# Design review: a minibinder for a heavy-metal-associated domain

The target is a heavy-metal-associated domain-containing protein from Pseudoflavonifractor.

Target sequence: MDSQHAYFSIANLNGTRGAAQIMQQLNTTPGVLSVQVSIRRQQVAVQYDASGIQQPQIRQKLSDMGYQSSTALSF

Starting binder, the first template: PSPSMRRLAAAVAKLKKSKASELSKADLEELAKLADNAYNDNPKSLQAHGIKKAAAILKRVIKNGGKISKKDLSDVKFNFKFVD

The predicted pose of the binder on its target:
Amino acid sequence: MDSQHAYFSIANLNGTRGAAQIMQQLNTTPGVLSVQVSIRRQQVAVQYDASGIQQPQIRQKLSDMGYQSSTALSF
Amino acid sequence: PSPSMRRLAAAVAKLKKSKASELSKADLEELAKLADNAYNDNPKSLQAHGIKKAAAILKRVIKNGGKISKKDLSDVKFNFKFVD
């Protein structure tokens, strides 16, 4: 297992419904290990198994939900 | 945010500036205690699941001698990402 972290800024993350949607969809995606969402920061943090999924596929999942994303700085 | 969440956030802010070699077993024990208190007071918060996961990592490291690896510290910081 090749665990990695990725951080994304999300345009138009609207409230708890949007956060719940993102968490549900990413947490059920093969290769995604953990998801943190901040409504205040408009950010999503994803821990993933790089042997099973890569950042472009994670960004595609966000795009499929209707979110435009960009890579955010880590800590 | 609750007082327990604020105490955790302050400790996390210091953690974000720390190298793995700078963290003693006592530091990890304090973080785990603060994380447990914050989870117990805020179990339905967006941060709760991450707080619980970070606490589990800290407790495992403590049980194994209290020397945190760079990888485990990275995972703890990830799970505390939005504790602020």
């Amino acid at each position: 297992m090749d665990s990695q972290h990725a951080y994304f800024s999300i345009a138009n993350l609207n409230g708890t419904r949007g956060a719940a949607q993102i968490m549900q969809q990413l947490n059920t995606t093969p290769g995604v290990l953990s998801v943190q969402v901040s409504i205040r920061r408009q950010q999503v943090a994803v821990q993933y198994d790089a042997s099973g999924i890569q950042q472009p596929q994670i960004r595609q999942k966000l795009s499929d939900m209707g979110y435009q994303s960009s890579t955010a700085l880590s800590f | 945010p609750s007082p327990s969440m604020r105490r955790l956030a302050a400790a996390v802010a210091k953690l974000k500036k720390s190298k793995a070699s700078e963290l003693s077993k006592a530091d990890l024990e304090e973080l785990a205690k603060l994380a447990d208190n914050a989870y117990n007071d805020n179990p339905k918060s967006l941060q709760a699941h991450g707080i619980k996961k970070a606490a589990a990592i800290l407790k495992r490291v403590i049980k194994n001698g209290g020397k945190i690896s760079k990888k485990d510290l990275s995972d703890v910081k990830f799970n505390f990402k939005f504790v602020d």

Every structure, gain, loss and neutral result below is a computed estimate, not a measurement.

## The C-terminal loop and the loop before helix 3

The first mutant carries F82L, in the binder's C-terminal loop. With F82L, the binder is predicted to rank far below the template, so the starting design stays. In the template, Phe82 lies against the target's Gln36, Val37, Ser38, Arg41, Gln43, Val44 and Ala45. With Leu82, the model no longer settles on a reliable placement, so no new contacts can be read. Leucine keeps the greasy character but is smaller and has no aromatic ring, which may leave this broad patch poorly covered.

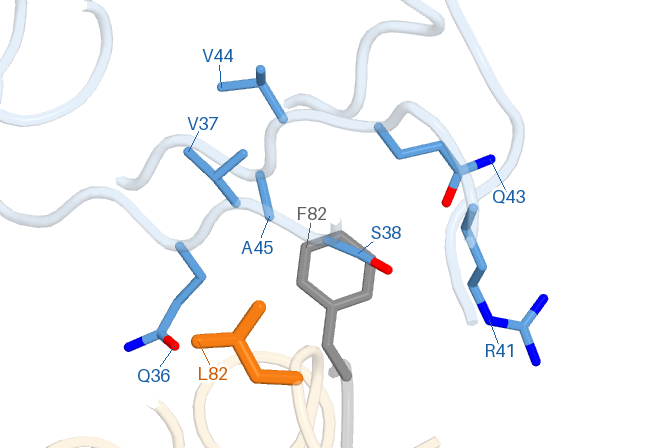
The target bound by the F82L variant, with the old side chain in gray, the new one in orange and target residues Gln36, Val37, Ser38, Arg41, Gln43, Val44 and Ala45 in blue. In every panel, a dashed line is a polar contact in that particular model; the text goes by what most predictions agree on, which may be fewer bonds.

The next mutant carries L46I, in the loop before helix 3. What L46I does, basically, is boost predicted binding, and it becomes the new template. Leu46 touches only the target's Ile39, whereas Ile46 reaches Ala19, Val37 and Ile39. The two side chains are equally greasy and similar in size, so the likely benefit is a better fit of shape among small nonpolar neighbors. Other contacts shift too: binder Asn79 gains a hydrogen bond to Ser34, and Asp75 trades its bond to His5 for one to Gln47.

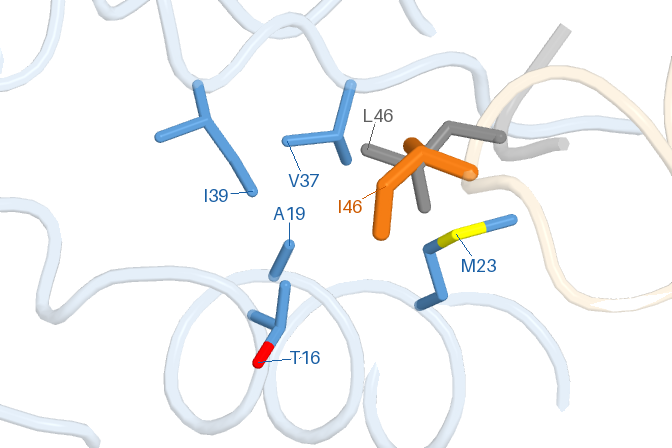
The target bound by the L46I variant, shown near target residues Thr16, Ala19, Met23, Val37 and Ile39.

The next mutant returns to the C-terminal loop with F82Q. F82Q is, by prediction, a large loss for binding, and the template is kept. Phe82 now also meets the target's Phe75, alongside Gln36, Val37, Ser38, Arg41, Gln43 and Ala45. With Gln82, the modelled complex has no dependable arrangement. A polar side chain probably cannot replace the nonpolar surface that phenylalanine offers here.

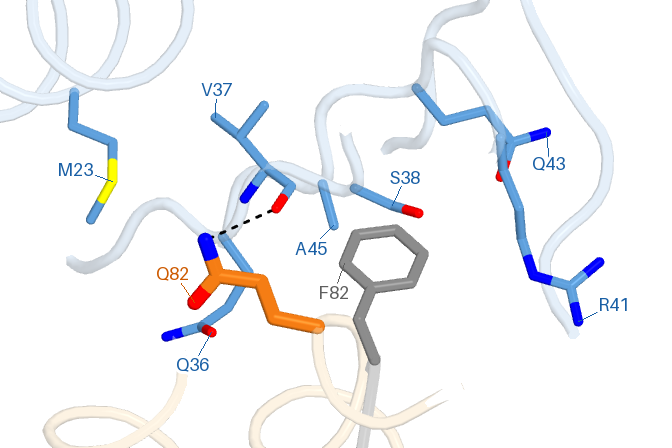
The target bound by the F82Q variant, shown near target residues Met23, Gln36, Val37, Ser38, Arg41, Gln43 and Ala45.

F82L then comes up again, this time on the template that has Ile46. With F82L, the binder again likely ranks far below the template, and the mutation is dropped. Phe82's contacts run from Gln36 to Ala45 and on to Phe75, and once more the leucine version yields no pose worth reading. The improved loop at 46 does not make up for the missing ring, which suggests that the need for phenylalanine does not depend on that earlier change.

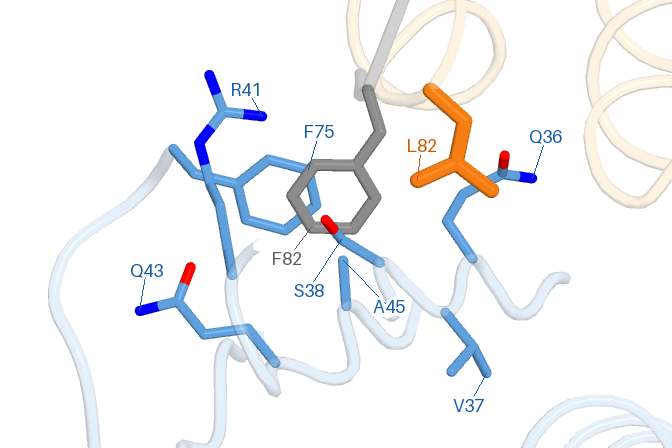
The target bound by the F82L variant on the Ile46 template, shown near target residues Gln36, Val37, Ser38, Arg41, Gln43, Ala45 and Phe75.

## Helix 4 and helix 1

The next mutant carries F78L, on helix 4. What F78L does, basically, is boost binding in the model, and it joins L46I in the template. Phe78 touches the target's His5, Ser34, Gln36, Ala45, Val46 and Gln47, while Leu78 keeps only His5, Val46 and Gln47. Fewer contacts but a better prediction suggests that a compact nonpolar side chain suits this spot more than a bulky ring. Nearby, binder Lys53 comes to rest on Ser34, and Asp75 regains its hydrogen bond to His5 while also lying against Gln47.

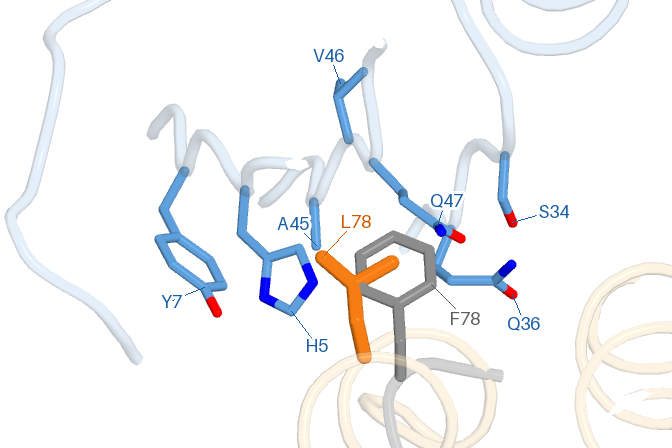
The target bound by the F78L variant, shown near target residues His5, Tyr7, Ser34, Gln36, Ala45, Val46 and Gln47.

The next mutant carries A10V, on helix 1. A10V is predicted to be binding-neutral, and the template stays as it is. Neither Ala10 nor Val10 holds a lasting contact with the target. The mutation adds a little nonpolar bulk away from the interface, so a flat result is what one would expect.

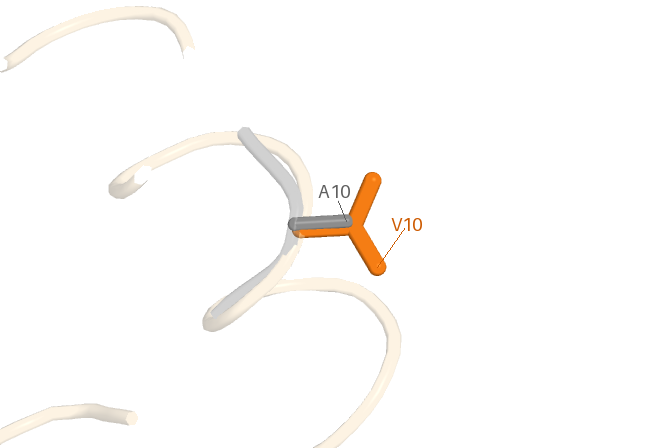
The target bound by the A10V variant, where no target residue is close enough to position 10 to be drawn.

## The loop before helix 3, and helix 3 itself

The next mutant carries I46H, in the loop before helix 3. With I46H, the binder likely ranks far below the template, so Ile46 stays. Ile46 sits against the target's Val37 and Ile39, but His46 gives up both and rests on Thr16 instead. Histidine is more polar than isoleucine, which probably makes it a poor partner for that nonpolar pair.

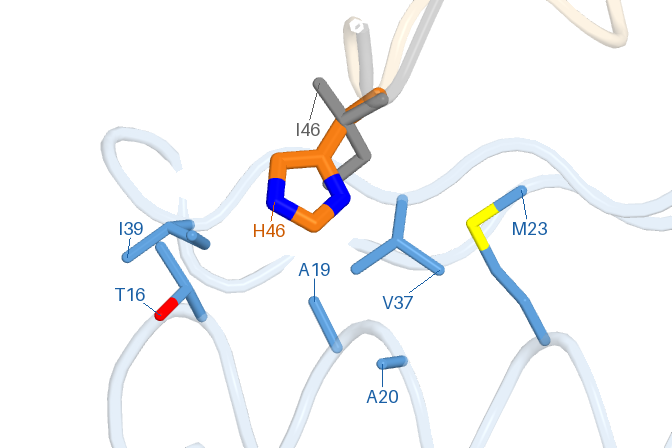
The target bound by the I46H variant, shown near target residues Thr16, Ala19, Ala20, Met23, Val37 and Ile39.

The next mutant carries K53W, on helix 3. What K53W does, basically, is reduce predicted binding by a wide margin, and it goes no further. Lys53 lies along the target's Ser34. With Trp53, the model finds no placement it can support. A likely reason is that tryptophan replaces a flexible, charged side chain with a large, rigid one beside a small polar residue.

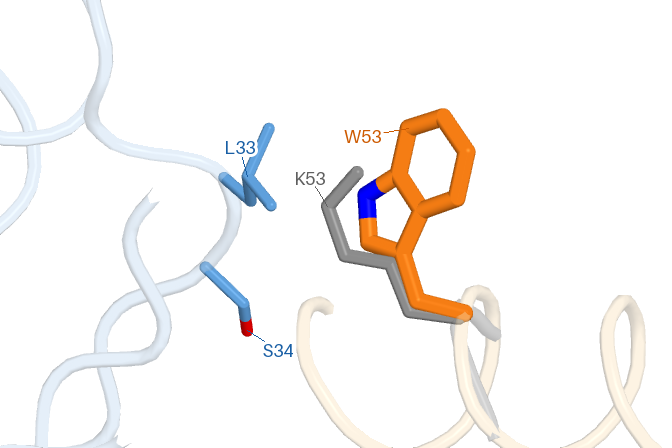
The target bound by the K53W variant, laid onto the earlier design's pose, near target residues Leu33 and Ser34.

## Positions 81 and 82 in the C-terminal loop

The next mutant carries F82H. F82H is, in the model, a large loss for binding, and the template does not change. Phe82 covers the same stretch from Gln36 to Ala45, plus Phe75, and His82 leaves the complex without a trustworthy pose. Histidine has a ring, but a smaller and more polar one, so aromaticity alone does not seem to be enough.

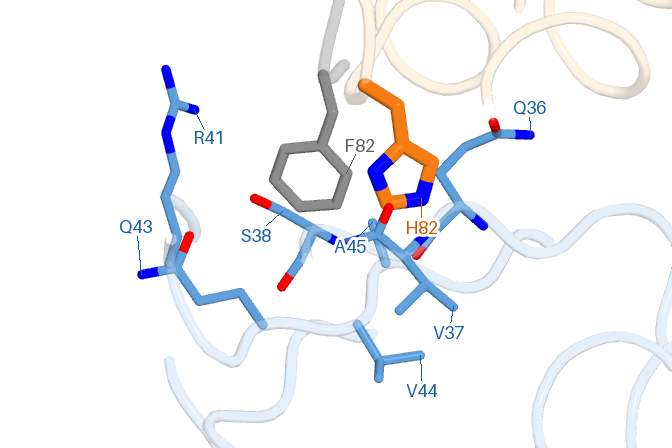
The target bound by the F82H variant, laid onto the earlier design's pose, near target residues Gln36, Val37, Ser38, Arg41, Gln43, Val44 and Ala45.

Next door, the next mutant carries K81F. With K81F, the binder is expected to rank far below the template, and Lys81 is retained. Lys81 touches the target's Tyr7 and Phe75 and makes a hydrogen bond to the backbone of Phe75. Phe81 spreads much further, over Tyr7, Gln36, Ser38, Arg41, Gln43, Val44, Ala45 and Phe75. Meanwhile, Ile46 loses Val37 and Ile39, and Lys53 loses Ser34. The large greasy side chain may win local contact at the expense of the rest of the interface.

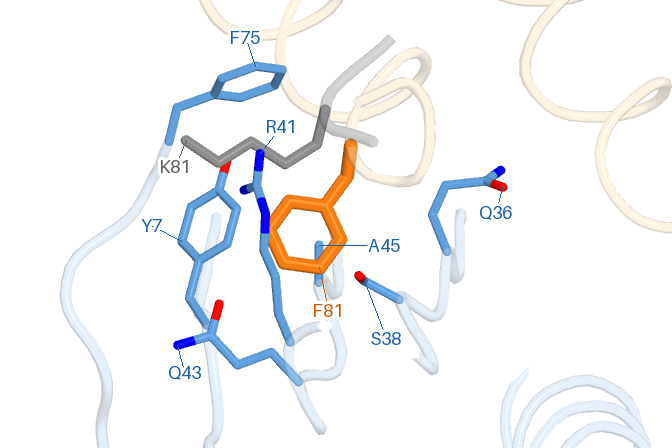
The target bound by the K81F variant, shown near target residues Tyr7, Gln36, Ser38, Arg41, Gln43, Ala45 and Phe75.

## Helix 3 and the C-terminal loop

The next mutant carries G50N, on helix 3. What G50N does, basically, is reduce binding sharply, by prediction, and Gly50 stays. Gly50 only grazes the target's Gln36, and with Asn50 the modelled pose is lost. Glycine has no side chain, so the added bulk of asparagine may simply not fit so close to the target.

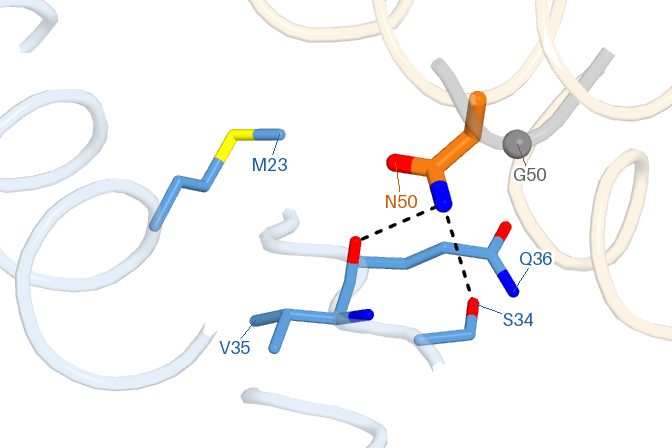
The target bound by the G50N variant, shown near target residues Met23, Ser34, Val35 and Gln36.

The next mutant carries F82W. F82W is predicted to be a large loss for binding, and Phe82 remains in the template. The contacts at stake are again Gln36, Val37, Ser38, Arg41, Gln43, Ala45 and Phe75, and Trp82 gives no reliable pose in which to look for them. Tryptophan is aromatic and mostly nonpolar but larger, so the site probably limits size as well as polarity.

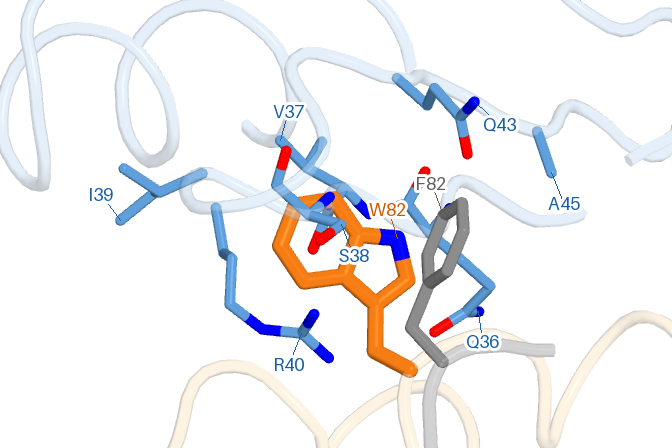
The target bound by the F82W variant, laid onto the earlier design's pose, near target residues Gln36, Val37, Ser38, Ile39, Arg40, Gln43 and Ala45.

The next mutant carries H49Q, on helix 3. With H49Q, the binder likely ranks above the template, and the mutation is carried forward with L46I and F78L. His49 has only a glancing contact with the target's Met23, and Gln49 has no lasting contact at all. The contacts do not explain the gain.

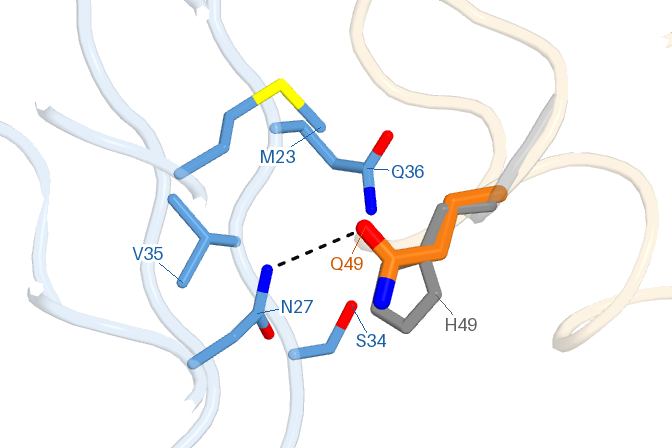
The target bound by the H49Q variant, shown near target residues Met23, Asn27, Ser34, Val35 and Gln36.

## Helix 4, helix 1 and the loop after it

The next mutant carries L78M, on helix 4. What L78M does, basically, is reduce predicted binding, plainly though not drastically, so Leu78 stays. Leu78 touches the target's His5, Ala45, Val46 and Gln47. Met78 keeps all four and adds Ser34 and Gln36, but binder Asp75 loses its hydrogen bond to Ser3. Methionine is longer and more flexible, and its extra reach may not repay what is disturbed nearby.

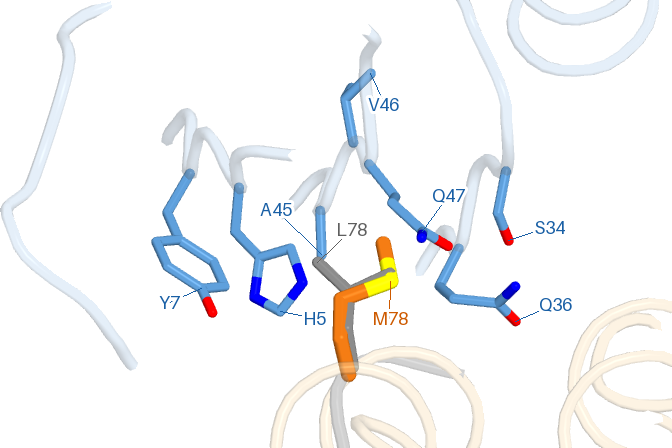
The target bound by the L78M variant, shown near target residues His5, Tyr7, Ser34, Gln36, Ala45, Val46 and Gln47.

A10V then returns, now on the template with Gln49. A10V is again binding-neutral by prediction, and it is not adopted. Position 10 still has no steady contact with the target, with alanine or with valine, so the small increase in size has nothing on the target to act on.

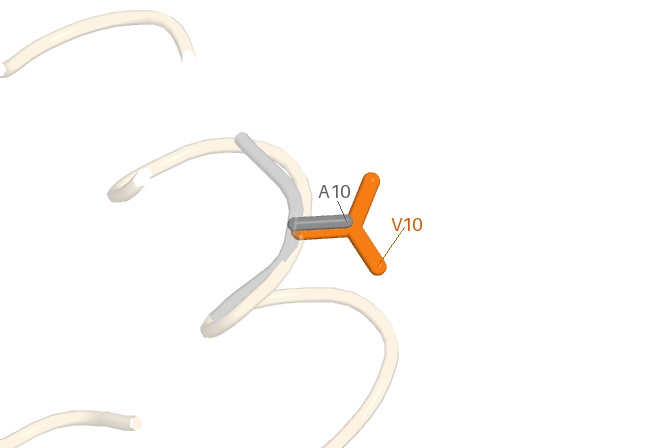
The target bound by the A10V variant on the Gln49 template, where no target residue is close enough to be drawn.

The next mutant carries S18K, in the loop after helix 1. With S18K, the binder likely ranks alongside the template, which is left unchanged. Neither Ser18 nor Lys18 keeps a contact with the target. Even a new positive charge seems to matter little this far from the interface.

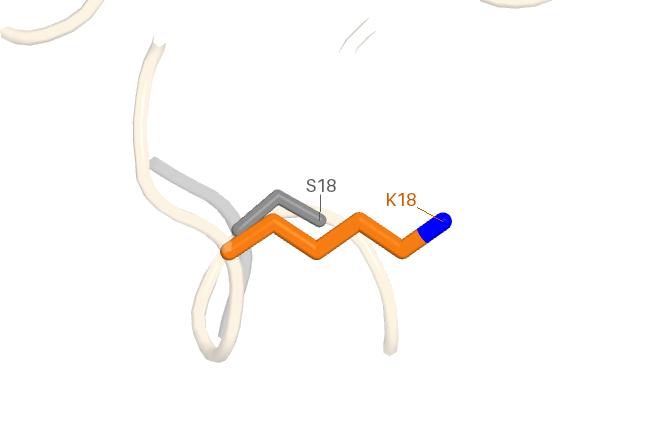
The target bound by the S18K variant, where no target residue is close enough to position 18 to be drawn.

## The two contact loops

The next mutant carries I46Y, in the loop before helix 3. What I46Y does, basically, is reduce binding heavily in the model, and Ile46 holds its place. Ile46's contacts with the target's Val37 and Ile39 disappear. Tyr46 instead lies on Thr16 and makes a hydrogen bond to its backbone. The new bond does not appear to compensate, probably because the larger, more polar side chain does not suit the nonpolar pair.

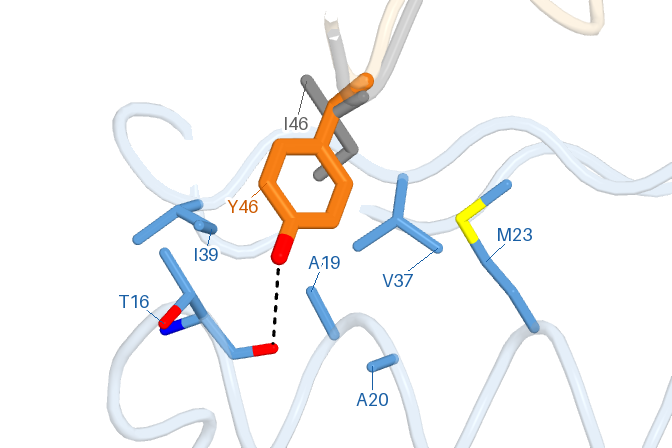
The target bound by the I46Y variant, shown near target residues Thr16, Ala19, Ala20, Met23, Val37 and Ile39.

The next mutant carries D84W, at the binder's C-terminal end. D84W is predicted to be a large loss for binding, and Asp84 is kept. Asp84 forms salt bridges with the target's Arg40 and Arg41, while Trp84 only lies against Arg40. Phe82 picks up Val44, but that does not offset the change. Losing a negative charge opposite two positive ones is the likely cause.

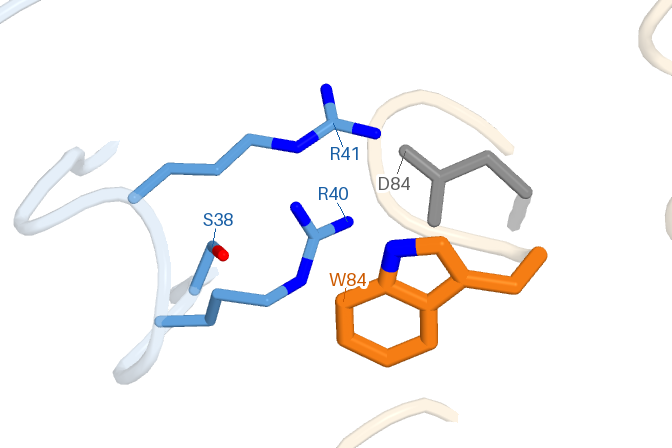
The target bound by the D84W variant, shown near target residues Ser38, Arg40 and Arg41.

## The whole interface

The best design overall is the last template, which carries L46I + F78L + H49Q. It is predicted to bind far better than the starting design, and its modelled interface is a confident one.

Final binder sequence: PSPSMRRLAAAVAKLKKSKASELSKADLEELAKLADNAYNDNPKSIQAQGIKKAAAILKRVIKNGGKISKKDLSDVKLNFKFVD

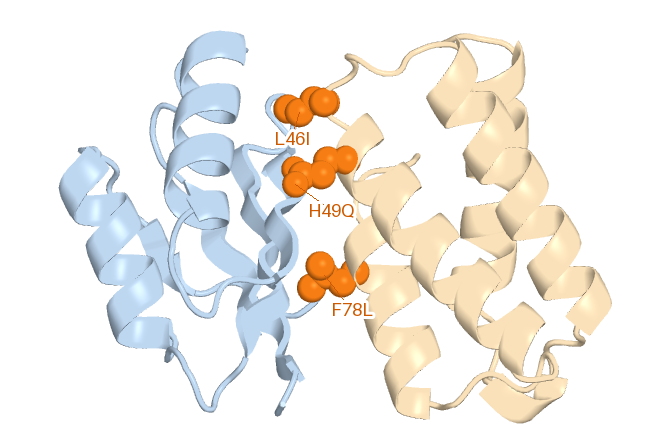
The whole final complex, with the target in pale blue, the binder in pale orange and the side chains that differ from the start shown as orange spheres.

## What this target wants from a binder

The predictions favor a nonpolar core with charged and polar contacts around it. At its center is Phe82, spread over the target's Gln36, Val37, Ser38, Arg41, Gln43, Ala45 and Phe75. Leucine, glutamine, histidine and tryptophan all fare far worse there, so the position appears to need phenylalanine's particular mix of size, ring and nonpolar surface.

Position 46 favors a compact, branched, nonpolar side chain against Val37 and Ile39. Isoleucine is predicted to beat leucine, while histidine and tyrosine drift to Thr16 and lose heavily. Position 78 also favors a compact nonpolar residue: leucine does better than either phenylalanine or methionine, although both of those touch more of the target. Contact alone is therefore a poor guide here, and K81F teaches the same lesson.

Around this core, the predictions favor keeping Asp84 opposite Arg40 and Arg41, where a negative charge seems to matter. Lys81 and Lys53 are best left as lysines on present evidence, since the one large aromatic tried at each costs a great deal. Gly50 seems to need to stay small, though only asparagine has been tried. Asp75 and Asn79 hydrogen-bond to the target in the final model, with Asp75 reaching Ser3, His5 and Gln47, and Asn79 reaching Ser34 and Gln47. Neither has been varied, so their importance is a reasonable guess rather than a tested result.

Glutamine is favored over histidine at position 49, for reasons the contacts do not show. Positions 10 and 18 lie away from the target, and the changes tried there make no predicted difference. What to avoid, then, is polar or oversized side chains in the nonpolar core, large aromatics in place of the lysines, and loss of the negative charge facing the arginines.